Designing a minibinder for a class I SAM-dependent methyltransferase

The target is a class I SAM-dependent methyltransferase from Actinomycetes, possibly a single domain of it.

Target sequence: MPLTRDGTGPSCCLPGVGRFLAVLAAGCVGGMIGEMGTGVGVGAAWMASAMPADCRLVTVEMDPVRVTAARRVLADESRVEVVQGDSFDELARRAPFDLLFVDGGPSDQVVDLVRIGGRLVFDDVTPVAALPADSPFRTNDPKRDFFLADPRLVATEVVLPDLRNSLMVGTRVQ

Starting binder sequence: EDEEEEEEAKELRIEIKFLFEFLRELGGDDDEVEELIKEFKKSDDLNPDELEEILVKLAKKLFELLRKQRGR

Folding the sequences together gives this model.
Amino acid sequence: MPLTRDGTGPSCCLPGVGRFLAVLAAGCVGGMIGEMGTGVGVGAAWMASAMPADCRLVTVEMDPVRVTAARRVLADESRVEVVQGDSFDELARRAPFDLLFVDGGPSDQVVDLVRIGGRLVFDDVTPVAALPADSPFRTNDPKRDFFLADPRLVATEVVLPDLRNSLMVGTRVQ
Amino acid sequence: EDEEEEEEAKELRIEIKFLFEFLRELGGDDDEVEELIKEFKKSDDLNPDELEEILVKLAKKLFELLRKQRGR
Repeated sequence: MPLTRDGTGPSCCLPGVGRFLAVLAAGCVGGMIGEMGTGVGVGAAWMASAMPADCRLVTVEMDPVRVTAARRVLADESRVEVVQGDSFDELARRAPFDLLFVDGGPSDQVVDLVRIGGRLVFDDVTPVAALPADSPFRTNDPKRDFFLADPRLVATEVVLPDLRNSLMVGTRVQ
Repeated sequence: EDEEEEEEAKELRIEIKFLFEFLRELGGDDDEVEELIKEFKKSDDLNPDELEEILVKLAKKLFELLRKQRGR
């Protein structure tokens, strides 16, 4: 349940998110990275810039205008494929992933796309301390609850330096 | 003029601001980037297509900078 009100930008890759993804991407030796929701390619740019030479990245976008934009941004990087289509369907054809970044709505099926030992990252979560006192998300945030409770994941919330945005990060263990 | 176009433009403006922050933090705000930011700041009537073009140019500059720092 992604909401623009929970402190993240609409479709943009926040400064802390890009850096965090780059850290994880750098460890994907000989691996496959996936992204649900390309936008204009900022997230993919961060990950591709840091990923090892033998790593490949697949990013999927439904909007053909955004696909065209992202391909212009990423044109000089042959290890990156921008795919137009349904994110789950297209990524499932290329699974498993060593790192999967999701910036859209949660789906418990995305864990199955990540290799055992691989990483799943969700953004667009607001840390409790940054939420209004009467926000229902203080106790009932579907993204946070899913990541912290799913037995397939060893997971945590990582509060970004702006103290207003969080990532949910998990390692698939089963 | 419709609410959908105005909402899209608002979202694109937010993205452009964040991308500019990335570029400034990485030391990549050269003359071309400065001209794009001036264009962005001077006009309140840029439509979503114009804003997206600015965003794409900034994103390309970001990717170029990131690759350069990695020796690619």

Every structure and every effect on binding described here is a computer prediction, plausible perhaps, but never measured.

1. What happens when the starting binder, our first template, takes Leu19Phe in helix 1? The modelled interface deteriorates. Leu19 rests against the target's Val42, and the phenyl ring keeps that contact while also reaching Cys12. The added contact does not explain the loss, though a rigid ring may fit here less comfortably than leucine.

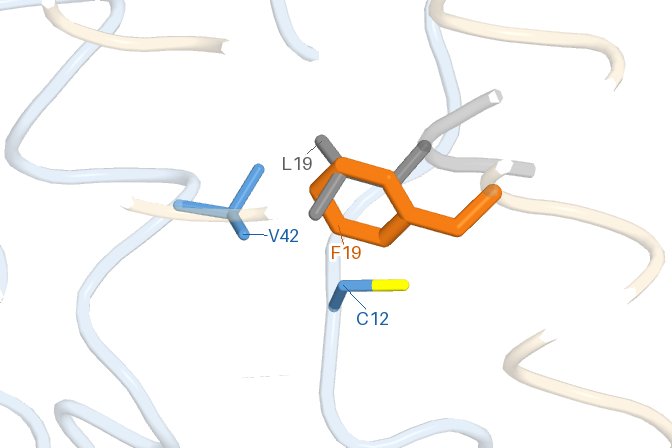
Leu19Phe near target Cys12 and Val42, with the old side chain gray, the new one orange and target residues blue. In every panel, a dashed line is a polar contact in that particular model; some don't hold up in repeat predictions, and the text doesn't count them.

2. How does Glu52Phe + Lys60Glu, both in helix 3, fare? The predicted effect is positive, and this design becomes the template. Position 52 trades a salt bridge with the target's Arg66 for packing against Val40, Val65, Arg66 and Ala69, a largely nonpolar patch. Glu60 still lies against the target's Arg72 and Val73, and now pairs with that arginine's charge. Either swap could be responsible.

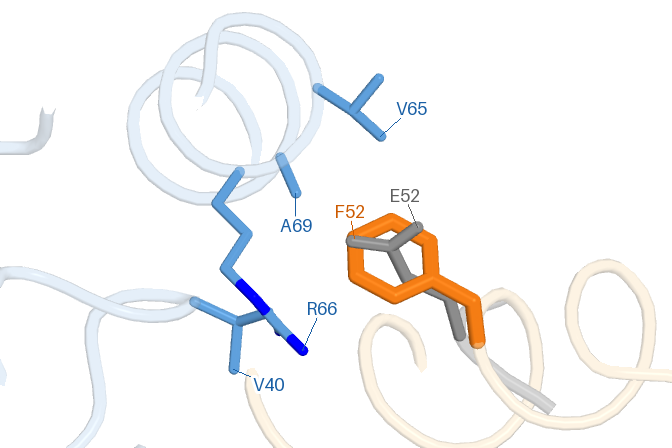
Glu52Phe with target Val40, Val65, Arg66 and Ala69.

3. What about Leu66Val + Arg70Ser, near the end of helix 3? The modelled interface deteriorates sharply. Valine keeps the target's Trp46 and Ser49 but no longer reaches Ala45. Serine still hydrogen bonds to Ser49 but gives up the arginine's packing on Ala50. Shortening both side chains probably leaves this target helix poorly covered.

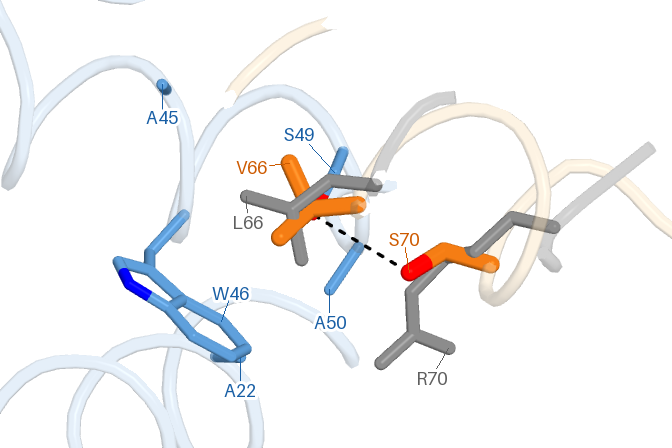
Leu66Val + Arg70Ser with target Ala45, Trp46, Ser49 and Ala50.

4. Where does Glu21Trp + Leu55Ile + Val56Ala + Phe63Tyr lead? It is expected to reduce affinity greatly. Trp21 adds the target's Met1 to its Pro15 contact, and Ile55 stays on Val40. However, Ala56 loses the target's Arg72, and Tyr63 gives up Ala48 and Val73 while hydrogen bonding to Glu77. Thinner packing along helix 3 may be the cause, but no swap can be singled out.

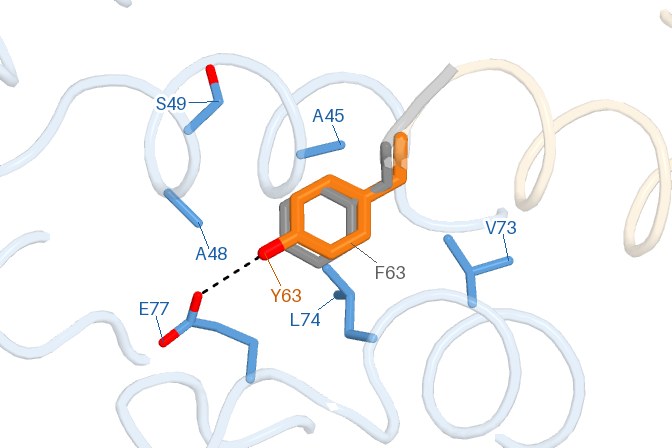
Phe63Tyr with target Ala45, Ala48, Val73, Leu74 and Glu77.

5. What does Arg72Tyr do at the binder's last residue? The prediction hardly moves, so the template stays. The arginine hydrogen bonds to the backbone of the target's Ala48 and Met51, but sits near the like charge of Arg79. Tyrosine only grazes this area, so lost bonds and relieved repulsion may cancel.

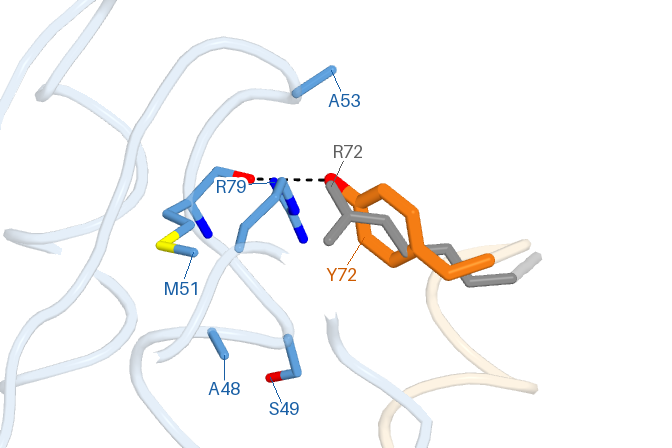
The binder's Arg72Tyr with target Ala48, Ser49, Met51 and Arg79.

6. How does helix 1 respond to Glu11Ala + Phe22Leu? The predicted effect is neutral, and neither swap is kept. Glu11 only brushes the target's Pro10, so alanine has little to lose. Phe22 spreads over the target's Cys13, Leu14, Pro15, Gly18, Val42 and Trp46, whereas leucine retains just Pro15 and Trp46. The ring apparently contributes less than its footprint suggests.

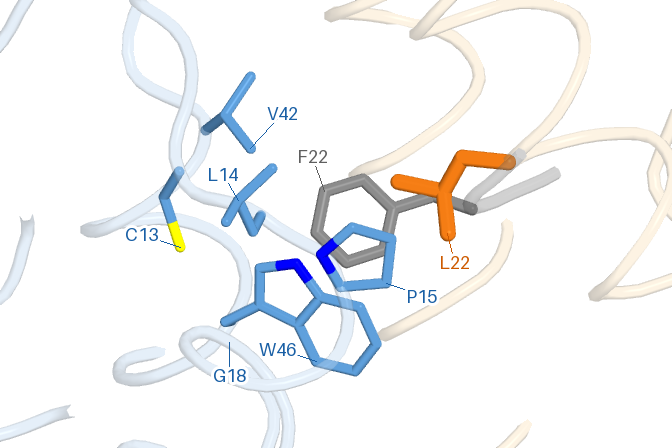
Phe22Leu with target Cys13, Leu14, Pro15, Gly18, Val42 and Trp46.

7. And Phe22Ser on its own? The modelled interface improves, making this the new template. Serine abandons the ring's broad packing and only skims the target's Pro15, while the binder's Glu21 gains a salt bridge to the target's Arg164. A small polar residue might let helix 1 settle differently, but the contacts do not clearly explain the gain.

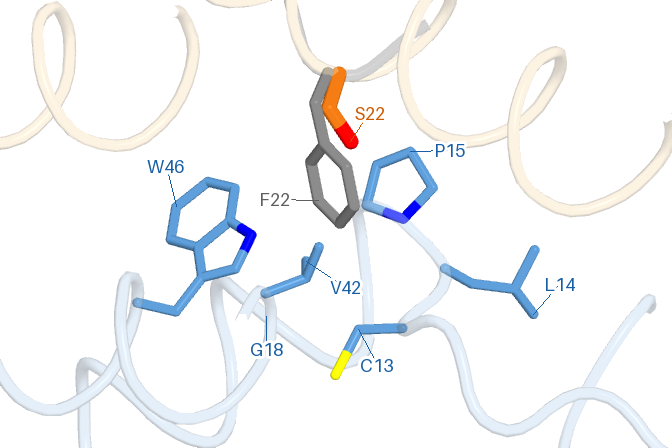
Phe22Ser with target Cys13, Leu14, Pro15, Gly18, Val42 and Trp46.

8. What follows from Val56Thr, in the middle of helix 3? Expected affinity is about the same, and the template is unchanged. Threonine has valine's branched shape and lies against the same target residues, Ala69 and Arg72. The site seems to tolerate a hydroxyl in place of a methyl group.

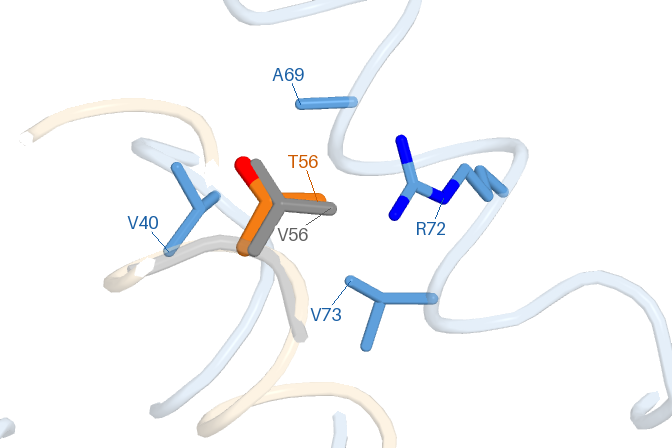
Val56Thr with target Val40, Ala69, Arg72 and Val73.

9. What comes of Glu15Phe + Ser22Ala + Leu62Met + Arg67Lys? The modelled interface holds steady, and the swaps are dropped. Phe15 keeps the target's Pro10 but loses Cys12 and the salt bridge to Arg66, while Lys67 retains only a faint contact with Asp76. Meanwhile, Ala22 settles on the target's Pro15, and Met62 firms up contact with Val42 and Trp46. New packing may offset the lost charge pairs.

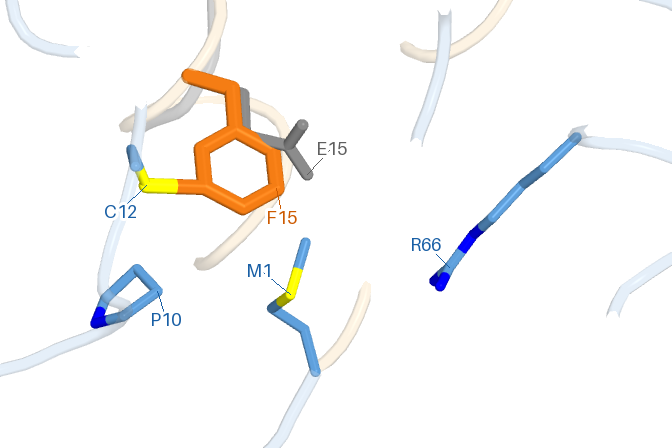
Glu15Phe with target Met1, Pro10, Cys12 and Arg66.

10. How does Glu7Ser + Glu15Asn + Phe18Ile + Phe63Ile compare with the template? There is no appreciable predicted effect, so the template stands. Position 7 has almost no contact to lose. Asn15 replaces the salt bridge with hydrogen bonds to the backbone of the target's Pro10 and Cys12. Ile18 keeps the target's Leu14 and exchanges Leu3 for Cys12, while Ile63 holds only Ala45 and Glu77. Gains along the target loop may balance that reduced coverage.

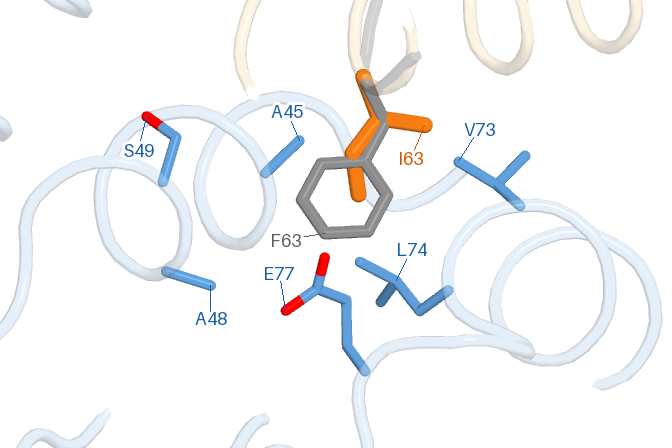
Phe63Ile with target Ala45, Ala48, Val73, Leu74 and Glu77.

11. What do we get from Glu7Ser + Glu15Ile + Glu25Phe + Leu55Val? The predicted effect is negative. Ser7 makes no lasting contact, and Val55 stays on the target's Val40. Ile15 and Phe25 still pack against the target but forfeit salt bridges to its Arg66 and Arg19, respectively. The binder's Leu19 and Val56 also slip off the target's Val42 and Ala69, so losing charge pairs and packing together is a plausible cause.

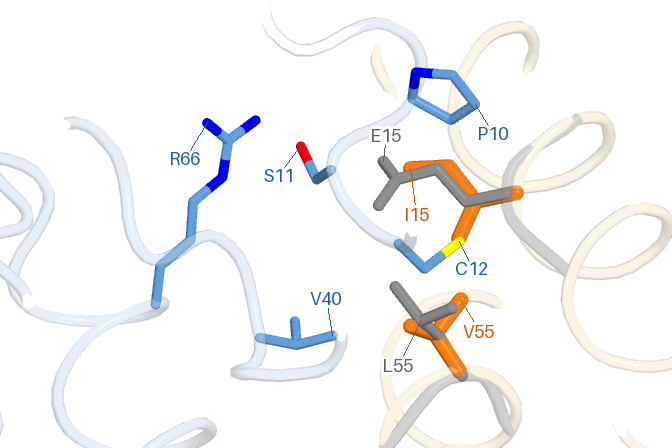
Glu15Ile + Leu55Val with target Pro10, Cys12, Val40 and Arg66.

12. What does Phe63Tyr do by itself? It leaves expected affinity essentially level and is not adopted. The ring keeps the target's Ala45, Leu74 and Glu77, exchanges Ala48 and Val73 for Ser49, and hydrogen bonds to Glu77. This suggests that tyrosine alone does not account for design 4, although the template has since changed.

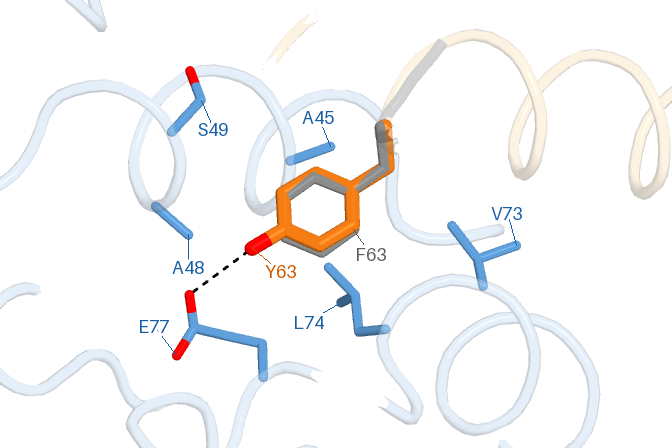
Phe63Tyr with target Ala45, Ser49, Leu74 and Glu77.

13. How about Glu11Arg + Glu15Phe + Leu19Val + Ala59Tyr? The predicted effect is strongly negative. The binder can no longer be placed reliably, so its new contacts are unknown. In the template, Ala59 sits against the target's Val73, where tyrosine may not fit, and Leu19 meets Val42, which valine may not reach. Both explanations remain conjecture.

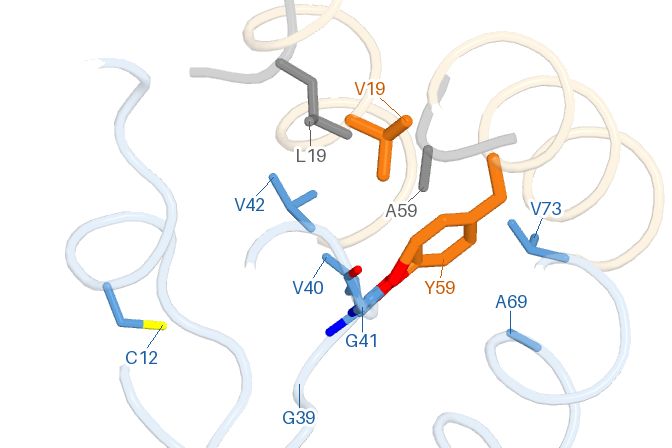
Ala59Tyr + Leu19Val with target Val40, Val42, Ala69 and Val73.

14. What is the result of Leu19Asn + Leu55Tyr? This pair is expected to reduce affinity. Polar Asn19 all but leaves the target's Val42, while Tyr55 remains on Val40. The binder's Glu15 and Glu21 lose their salt bridges too. Together with design 1, this hints that position 19 prefers leucine's size and nonpolar character, though the tyrosine may share the blame.

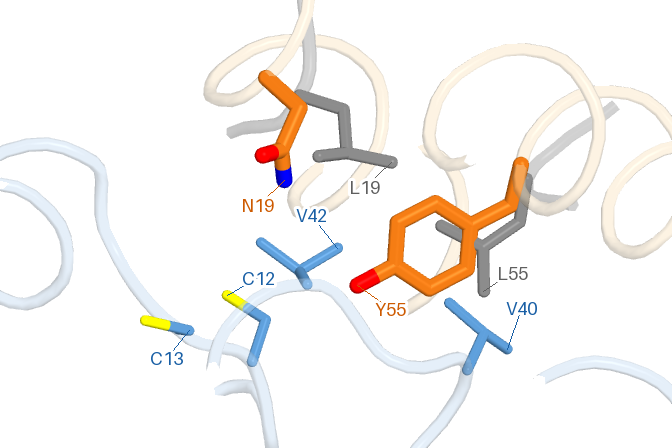
Leu55Tyr + Leu19Asn with target Cys12, Cys13, Val40 and Val42.

15. How does Glu15Ser + Glu21Asp + Leu66Phe + Arg70Gln turn out? The modelled interface deteriorates. Ser15 hydrogen bonds to the backbone of the target's Ser11 but cannot pair with Arg66, and the shorter Asp21 loses Arg164. Phe66 keeps leucine's partners, while Gln70 holds the target's Ser49 but not Ala50. That last loss echoes design 3, although the missing salt bridges could matter as much.

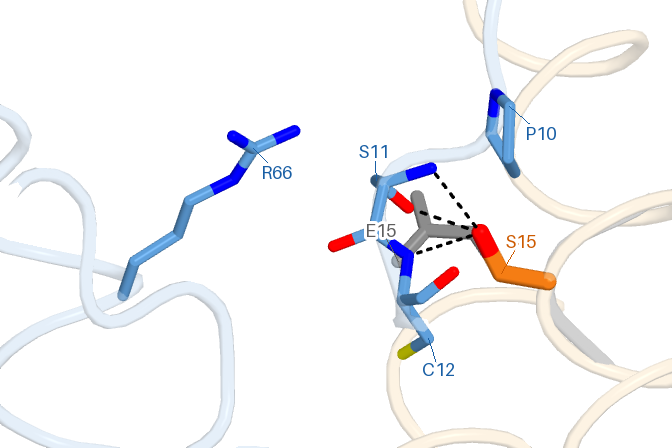
Glu15Ser with target Pro10, Ser11, Cys12 and Arg66.

16. What happens with Glu25Asp + Phe63Trp? Predicted affinity stays much as it is, and so does the template. Asp25 preserves the salt bridge to the target's Arg19 but leaves Pro15. Trp63 keeps all of phenylalanine's partners, adds the target's Ser49 and hydrogen bonds to Asp76. The site appears roomy, with no evident reward for extra bulk.

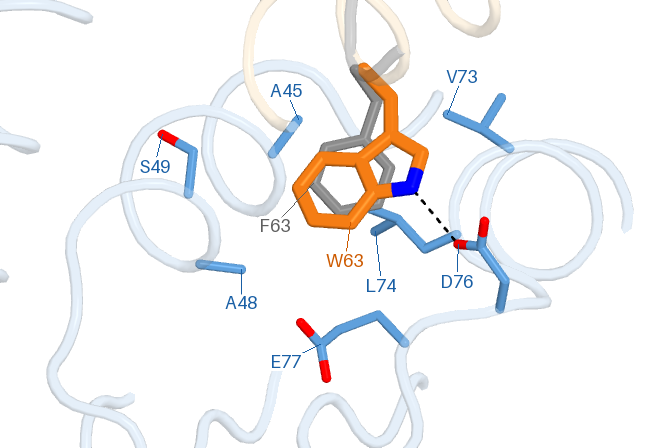
Phe63Trp with target Ala45, Ser49, Val73, Leu74, Asp76 and Glu77.

17. What should we expect of Glu11Asp + Phe52Met + Val56Thr + Glu60Arg? The combination is expected to enhance affinity and becomes the template. Asp11 forms a salt bridge with the target's Arg5 and rests on Pro10. Met52 keeps the target's Val40, Val65 and Arg66 but not Ala69, and Thr56 keeps valine's partners. Arg60 leaves the target's Arg72 to pair with Asp76 and hydrogen bond to the Val73 backbone. Since Val56Thr alone is neutral, the new polar contacts are plausible contributors, though neither is tested separately.

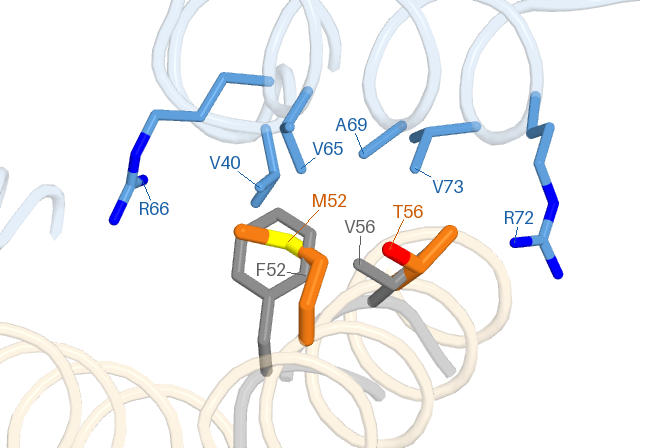
Phe52Met + Val56Thr with target Val40, Val65, Arg66, Ala69, Arg72 and Val73.

18. Where does Glu15Ala + Leu26Phe + Leu55Tyr + Leu66Glu take the binder? The modelled interface deteriorates severely, with no dependable binding position to inspect. In the template, Leu26 and Leu66 both meet the target's Trp46, Leu55 covers Val40, and Glu15 pairs with Arg66. Burying a charge at binder position 66 would probably be costly, but any of these swaps may contribute.

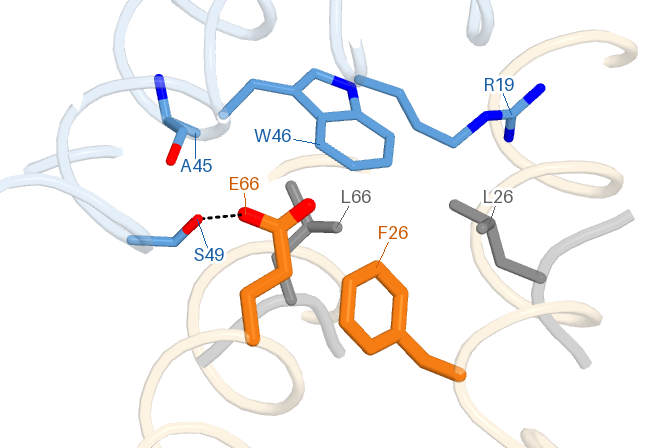
Leu66Glu + Leu26Phe with target Arg19, Ala45, Trp46 and Ser49.

Design 17 is the best overall, with a confidently modelled interface and a far better prediction than the start. Its net swaps are Glu11Asp + Phe22Ser + Glu52Met + Val56Thr + Lys60Arg.

Final binder sequence: EDEEEEEEAKDLRIEIKFLFESLRELGGDDDEVEELIKEFKKSDDLNPDELMEILTKLARKLFELLRKQRGR

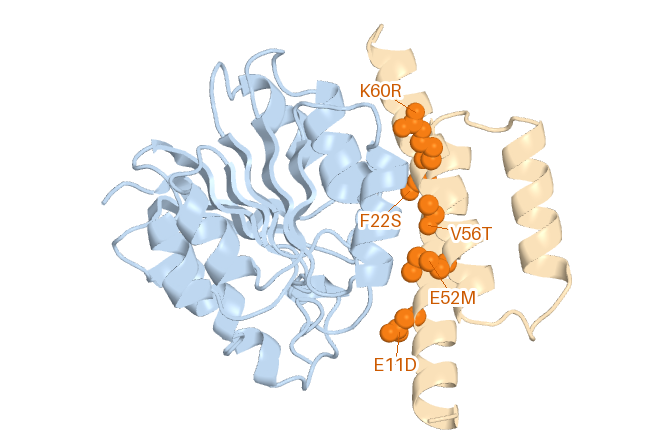
The final complex, with the target pale blue, the binder pale orange and side chains that differ from the start as orange spheres.

What, then, does this target want? The predictions favor a nonpolar core between binder helices 1 and 3: Leu19 on the target's Val42, Leu26 and Leu66 on Trp46, Met52 or Phe52 with Leu55 on Val40, and a small Ala59 on Val73. Binder position 63 accepts several large side chains, position 56 takes valine or threonine, and position 22 does best with serine.

Around that core, they favor complementary charges: binder Asp11, Glu15, Glu25 and Glu53 facing the target's Arg5, Arg66, Arg19 and Arg72, respectively, and binder Arg60 and Arg67 facing Asp76. Glu15 seems replaceable when other contacts compensate, and the binder's long Arg70 covers the target's Ser49 and Ala50.

The predictions argue against phenylalanine at binder position 19. More tentatively, because these swaps come in groups, they discourage a smaller or polar residue at 19, bulk at 59, a short or charged residue at 66, and shortening Arg70.